# Designing a nanobody against ribonuclease P protein

The target was the protein component of ribonuclease P.

Target sequence: MRYRPLRHNSEFGRVYARGKAYVDHALVLYVLKTRAKQTRVGLTATKKVGCAVQRNRARRVMKAAIDEHLDYNIGGYNLIFVARAATPRLKSWQVSRAVARLFRAAGLPDKALRPDAPPPASRPPRRPSGPAPEDAAP

Starting nanobody, numbered sequentially along the chain: QVQLQESGGGLVQPGGSLRLSCAASGFTDDDYQIRWYRQAPGEEREFVAFIILFIDFTNYADSVKGRFTISRDNGKNTLYLQMNSLKPEDTAVYFCVAKTLFGNESWGQGTQVTVSS

Structure prediction before any mutation:
Amino acid sequence: MRYRPLRHNSEFGRVYARGKAYVDHALVLYVLKTRAKQTRVGLTATKKVGCAVQRNRARRVMKAAIDEHLDYNIGGYNLIFVARAATPRLKSWQVSRAVARLFRAAGLPDKALRPDAPPPASRPPRRPSGPAPEDAAP
Amino acid sequence: QVQLQESGGGLVQPGGSLRLSCAASGFTDDDYQIRWYRQAPGEEREFVAFIILFIDFTNYADSVKGRFTISRDNGKNTLYLQMNSLKPEDTAVYFCVAKTLFGNESWGQGTQVTVSS
């Protein structure tokens, strides 16, 4: 994990109480602007997401998306990413796109938009493969 | 529209307990916070505690941590604030507040708590 975590209930509480929420089908993002030089990040996956396996997957796919989009050197934010029931069932590229949408809505810098950024994880190209439909992002 | 009604206030001796109720109606979803604030005469409003319903996250002011507990009634839209080990400095009007994810707030009318020997 390349960002500084939120660790204590009081830190999460401050973000939930004073921060602004941005909602996507894949996850919720809380943003609190701070005076700190470093951005700190919290991840929440409760039992409403599912069992322990589903909660661990939700955290993994969100961490991967955060690593693709968040510049660890931006300052002045405490962020909480909250998994939803859909999160553990989504492909990594779908969660990555949801994080991009949330960053845009929140006005956060997105490092994946830099000219020399590596491409984010993507779904395979579509091909004529048979009767079963592929998963698609909305 | 969200409507809130507090109840359960009253007079209690130091060290005593009270349970406040916040009855809520008009909620369309679980996507909101319920917050408790208090205001003593001549003072500014003070944060007490909150719960985020869709993740069951609770947070308390340091002055009440360990003494006050939020709970929810299953099957009703009623939240409780259990107040134990009450002190004279807990004397105030207590308000419950619903805050949506979009920042809109709805306030109750308040209930008086008086802690006096």
């Amino acid at each position: 994990m390349r960002y500084r975590p939120l660790r204590h209930n009081s830190e999460f509480g401050r973000v939930y109480a004073r921060g602004k929420a941005y909602v996507d089908h894949a996850l919720v993002l809380y943003v609190l602007k701070t005076r700190a030089k470093q951005t700190r990040v919290g991840l929440t996956a409760t039992k409403k997401v599912g069992c322990a396996v589903q909660r661990n997957r939700a955290r993994r796919v969100m961490k991967a998306a955060i690593d693709e989009h968040l510049d660890y050197n931006i300052g002045g934010y405490n962020l909480i990413f909250v998994a939803r029931a859909a999160t553990p069932r989504l492909k990594s590229w779908q969660v990555s796109r949801a994080v991009a949408r949330l960053f845009r809505a929140a006005g956060l810098p997105d490092k994946a938009l830099r000219p020399d950024a590596p491409p984010p994880a993507s779904r395979p190209p579509r091909r004529p493969s048979g009767p079963a439909p592929e998963d698609a992002a909305p | 529209q969200v409507q809130l009604q507090e109840s359960g206030g009253g007079l209690v001796q130091p060290g005593g307990s009270l349970r406040l109720s916040c009855a809520a109606s008009g909620f369309t979803d679980d996507d909101y916070q319920i917050r408790w604030y208090r205001q003593a005469p001549g003072e500014e409003r003070e944060f007490v505690a909150f719960i985020i319903l869709f993740i069951d996250f609770t947070n308390y002011a340091d002055s009440v941590k360990g003494r006050f507990t939020i709970s929810r009634d299953n099957g009703k839209n009623t939240l409780y604030l259990q107040m134990n080990s009450l002190k004279p400095e807990d004397t105030a009007v207590y308000f419950c507040v619903a805050k949506t994810l979009f920042g809109n707030e709805s306030w109750g009318q308040g209930t008086q708590v008086t802690v006096s020997s």

All structures and binding effects were computed predictions, not measurements.

## CDR2 and the target helix

The first step changed the binder's F to I at position 57, in CDR2, and gave a predicted loss in affinity. F57 had lain against N9, F12, G13 and Y16 on a target helix. Glycine leaves a shallow hollow on a helix, which a flat ring probably covered better than a branched chain could. The variant had no reliable pose, so its contacts were unknown, and the starting sequence remained the working design.

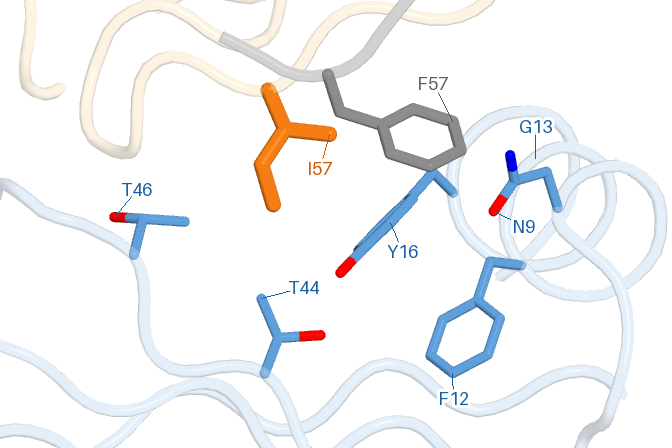
F to I at position 57, with the old side chain in gray, the new one in orange and target residues, including N9, F12, G13 and Y16, in blue. Throughout, dashed lines are the polar contacts of just the one model drawn; the text counts only contacts that most of the models share.

Next, I to K at position 55 was examined. Predicted binding was diminished. I55, also in CDR2, had packed against the target's Y16 and T46, whereas the lysine variant could not be placed with confidence. A long, positive side chain may have been unwelcome on this uncharged patch near the target's K48.

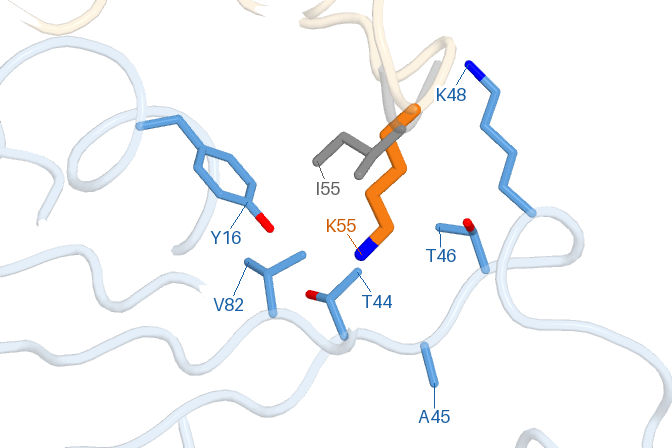
I to K at position 55, laid onto the earlier pose, near target Y16, T44, T46 and K48.

With F to Y at position 57 and K to I at position 99, computed affinity decreased relative to the working design. K99, in CDR3, had donated a hydrogen bond to the backbone of target A17, which an isoleucine side chain cannot do. Tyrosine retained a ring at 57 but added a hydroxyl. No dependable pose emerged, and the two effects could not be separated.

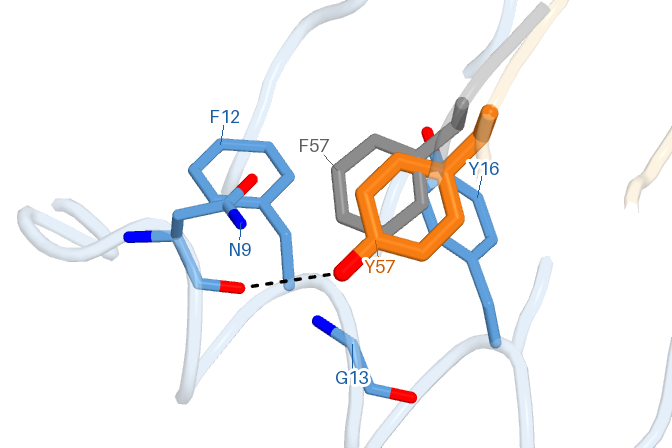
F to Y at position 57 beside target N9, F12, G13 and Y16.

When F to A was made at position 57, the binder was predicted to bind worse. Its position on the target became uncertain, probably because a methyl group could not span the helix from N9 to Y16 as the ring had. The working design was still the starting sequence.

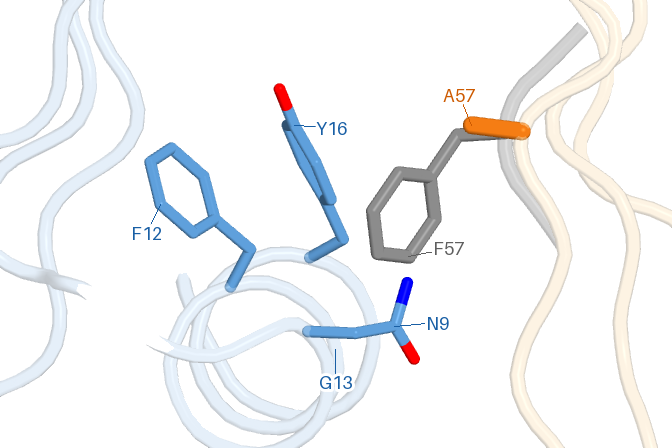
F to A at position 57, laid onto the earlier pose, with target N9, F12, G13 and Y16.

## The target's strands and their surroundings

In terms of predicted binding, D to L at position 31 together with F to L at position 54 made the binder far superior to the working design. In CDR1, D31 had lacked a steady partner, while L31 packed against R84 in a target loop. In CDR2, F54 had touched target V82 and made a backbone hydrogen bond to K48. L54 gave up that bond but lay against both V28 and V82, suggesting that leucine nested well among these strand valines.

Elsewhere, the binder's R35 stopped packing on A17, F50 left G13, and T58 lost its backbone hydrogen bond to N9. Both substitutions were carried forward, although this step alone could not divide the credit.

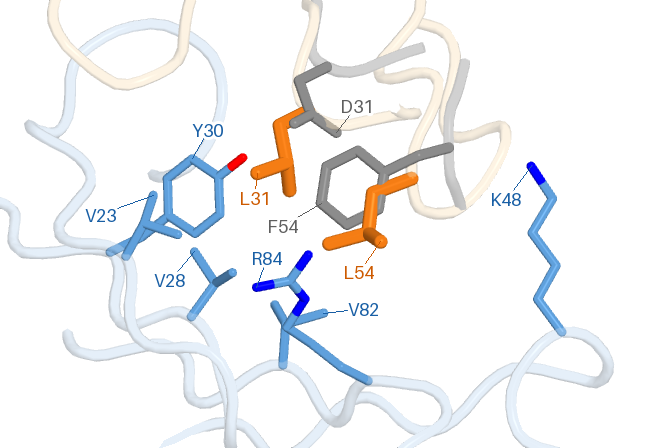
F to L at position 54 and D to L at position 31, with target V23, V28, K48, V82 and R84.

The next step was L to F at position 54, and predicted binding went down sharply. The fit against target V28 and V82 gave way to an uncertain pose. Because L31 was still present, this reversal showed that leucine at 54 mattered in its own right, perhaps because the larger, rigid ring sat poorly against the valines. L54 stayed.

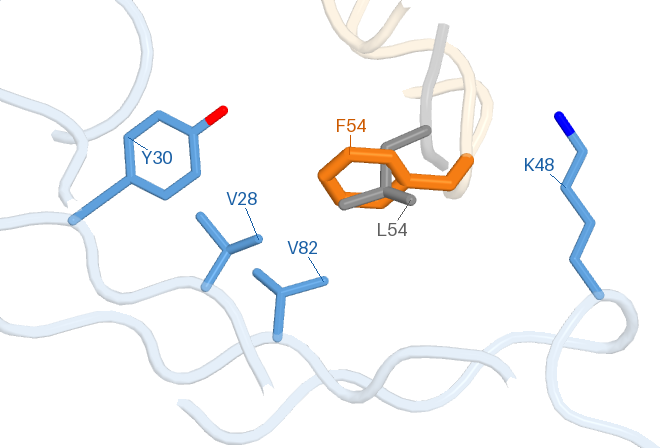
L to F at position 54 near target V28, Y30, K48 and V82.

The variant with D to P at position 56 and L to E at position 101 showed a large predicted loss in affinity. In the working design, D56 of CDR2 formed a salt bridge with target K48, and L101 of CDR3 covered A21, V23 and V28. Proline removed the charge and constrained the backbone, while glutamate brought a charge to a nonpolar surface. Either could have been responsible, and no trustworthy pose was available to distinguish them.

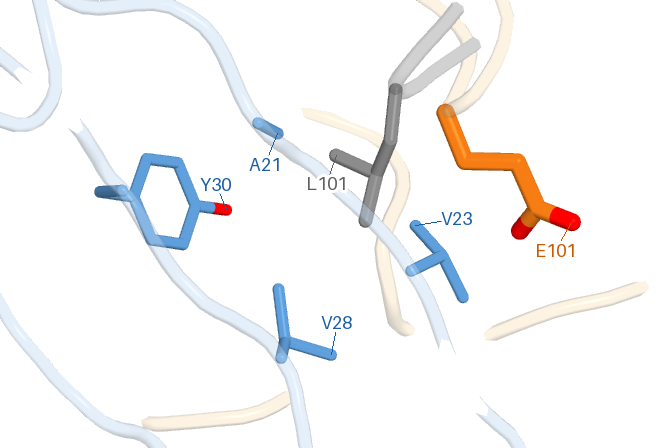
L to E at position 101 beside target A21, V23, V28 and Y30.

Then I to T at position 55 was examined. Predicted binding was enhanced, and T55 joined the working design. Isoleucine had been touching target Y16, T44 and T46, whereas threonine touched T46 and V82. The binder's F50 also regained G13, and L101 reached Y30. Threonine is branched like isoleucine but smaller and more polar, which may have let the loop settle more closely. Taken with the lysine result, this suggested a preference for a compact, uncharged residue.

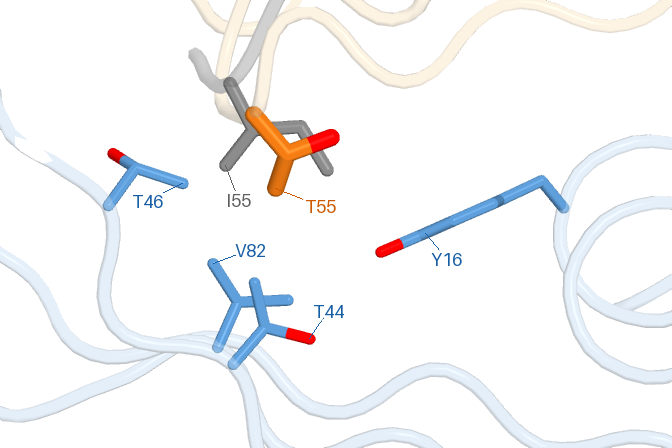
I to T at position 55 with target Y16, T44, T46 and V82.

## CDR1 and the helix contact

With L to V at position 31 and F to Y at position 57, computed affinity fell far below that of the working design. L31 had by now come to rest on target V23, which the shorter valine might have struggled to reach. The added hydroxyl at 57 might also have disturbed the fit against the helix. With no reliable pose, neither explanation could be checked.

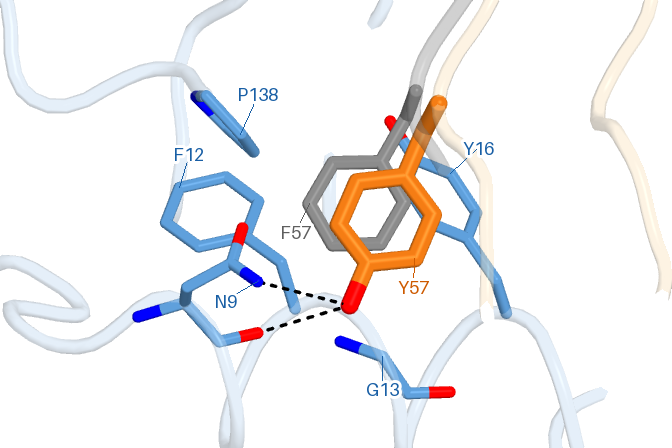
F to Y at position 57 with target N9, F12, G13, Y16 and P138.

When L to Q at position 31 accompanied F to Y at position 57, the binder was predicted to bind worse. Q31 lost the packing on target V23 and found no lasting replacement, and the binder's F50 lost touch with G13. Y57 kept the ring's helix contacts and added hydrogen bonds to N9 and to the backbone of N9 and G13, while the binder's D30 gained a salt bridge with R84.

New polar contacts thus did not guarantee a better design, plausibly because polar groups must shed water to form them. Tyrosine was never tried alone at 57, so its own effect remained unresolved. L31 and F57 were retained.

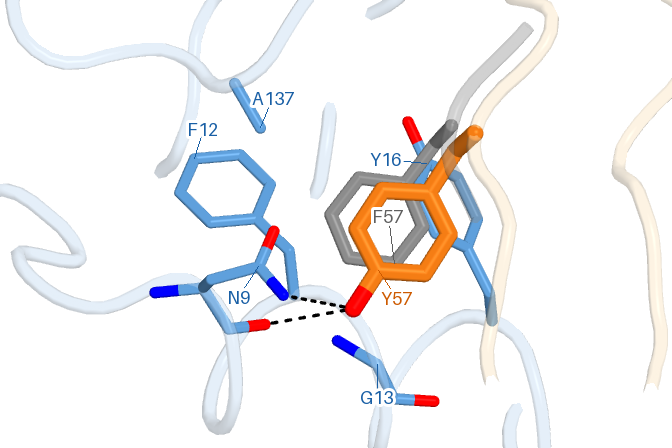
F to Y at position 57 with target N9, F12, G13, Y16 and A137.

## CDR3 beside the interface

For predicted binding, T to S at position 100 with F to R at position 102 made the binder superior to the working design, and both were kept. Neither position held a steady contact with the target before or after, although they flank the binder's L101. The only new contact was distant in sequence, where L31 returned to target R84. Direct contacts did not explain the gain, and neither substitution could be credited separately.

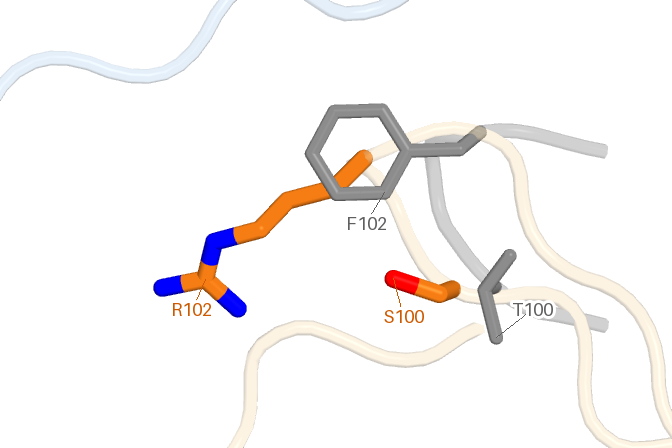
F to R at position 102 and T to S at position 100, with no target residue close enough to be drawn.

## Side-chain shape across the helix and strands

F to I at position 57 was then tried in this new background, and predicted binding went down. I57 touched target Y16 and T46 but left N9, F12 and G13 uncovered. The binder's T55 also lost V82, and L101 lost Y30. Hydrophobicity alone seemed insufficient at 57 without the breadth of a ring.

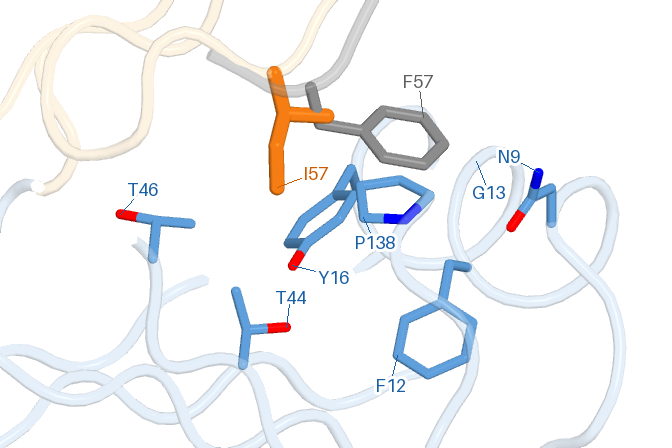
F to I at position 57 with target N9, F12, G13, Y16, T44 and T46.

The variant with F to H at position 57 and L to Y at position 101 showed a large predicted loss in affinity. Histidine offered the helix a smaller, more polar ring, while tyrosine added bulk where L101 had fitted against target A21 and Y30. The complex could not be modelled confidently, so the loss could not be assigned to either position.

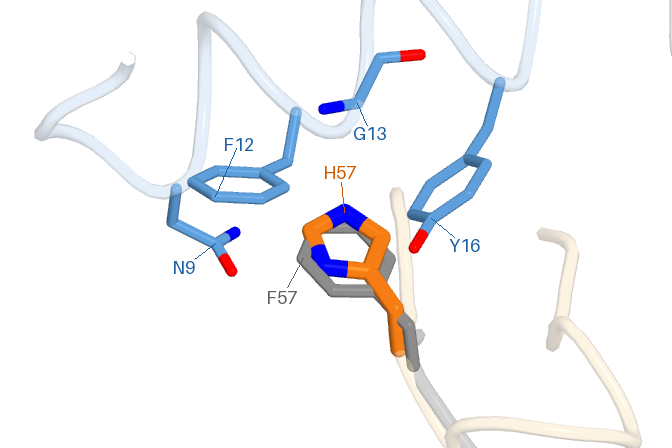
F to H at position 57 beside target N9, F12, G13 and Y16.

Next, L to Y at position 54 was examined. Predicted binding was greatly diminished. Y54 kept target V28 but lost V82, and the disruption extended into CDR1, where L31 left V23 and R84 and Q33 lost its hydrogen bond to the backbone of Y16. As with phenylalanine, an aromatic ring seemed too bulky for this site and may have displaced the neighbouring loop.

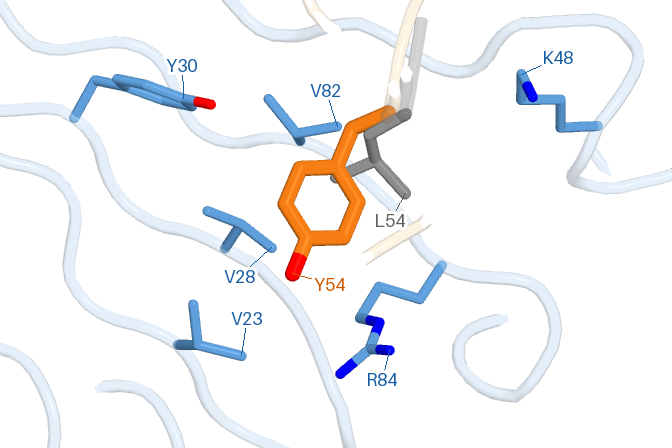
L to Y at position 54 with target V23, V28, Y30, K48, V82 and R84.

## The target's charged residues

With L to D at position 31, computed affinity decreased relative to the working design. D31 formed a salt bridge with target R84, but gave up leucine's packing against V23 and R84. An exposed ion pair competes with water and was probably worth less than that nonpolar contact. This single reversal showed that L31 made a contribution of its own, and it was retained.

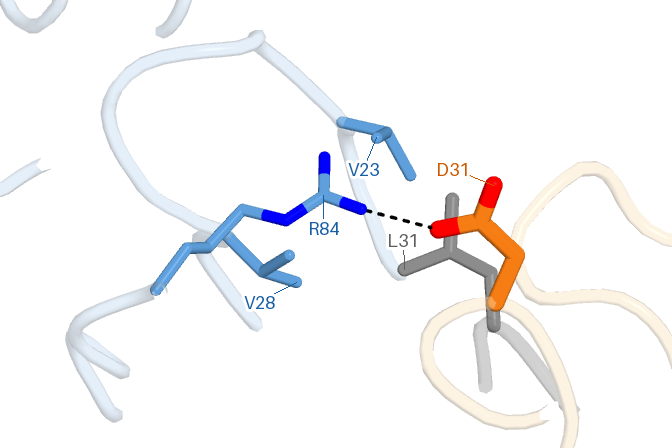
L to D at position 31 with target V23, V28 and R84.

When D to Y at position 56 and F to S at position 57 were made together, the binder was predicted to bind far worse. Y56 leaned against target K48 but could not replace the salt bridge. S57 touched only Y16, abandoning N9, F12 and G13. Both changes plausibly hurt, though their shares were unknown, and neither was kept.

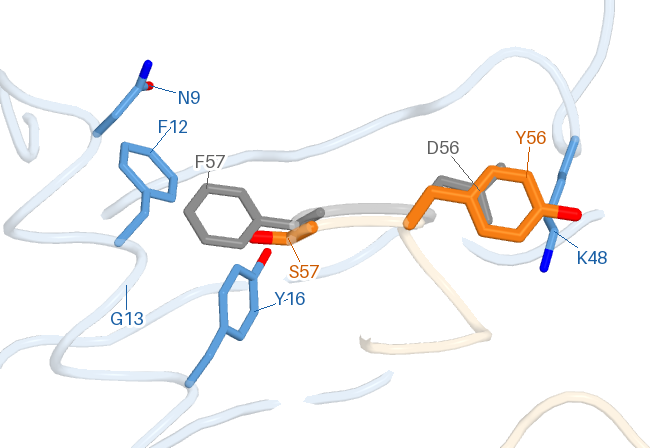
F to S at position 57 and D to Y at position 56, with target N9, F12, G13, Y16 and K48.

## The design and the target's preferences

The best design carried L31, L54, T55, S100 and R102. It was predicted to bind far better than the starting nanobody, with a confidently modelled interface.

Its sequence was: QVQLQESGGGLVQPGGSLRLSCAASGFTDDLYQIRWYRQAPGEEREFVAFIILLTDFTNYADSVKGRFTISRDNGKNTLYLQMNSLKPEDTAVYFCVAKSLRGNESWGQGTQVTVSS

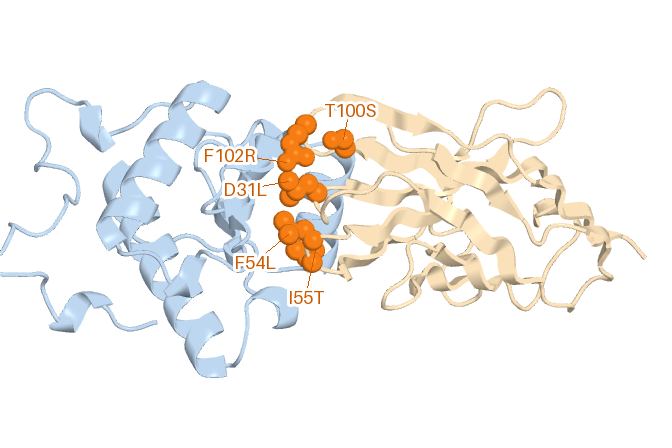
The whole final complex, with the target in pale blue, the binder in pale orange and side chains that differ from the start as orange spheres.

On the target helix, the predictions favored phenylalanine at binder position 57, spanning N9, F12, G13 and Y16. The binder's F50 and I52 packed alongside it, and Q33 and R35 hydrogen-bonded to the backbone of Y16 and A17, although these four positions were never varied.

Toward the strands, the predictions favored modest, uncharged side chains: leucine at 54 against V28 and V82, leucine at 31 against V23 and R84, and threonine at 55 against T44, T46 and V82. L101 covered A21 and Y30. Target K48 formed salt bridges with the binder's D30 and D56 and a hydrogen bond with the backbone of L53, though framework R72 placed a like charge nearby. Positions 56 and 101 were changed only alongside other substitutions, so support for aspartate and leucine there was less direct. S100 and R102 helped as a pair, for reasons that remained unclear.

The predictions disfavored aromatic rings at 54, lysine at 55, small or branched side chains at 57, and trading the nonpolar packing at 31 for a salt bridge.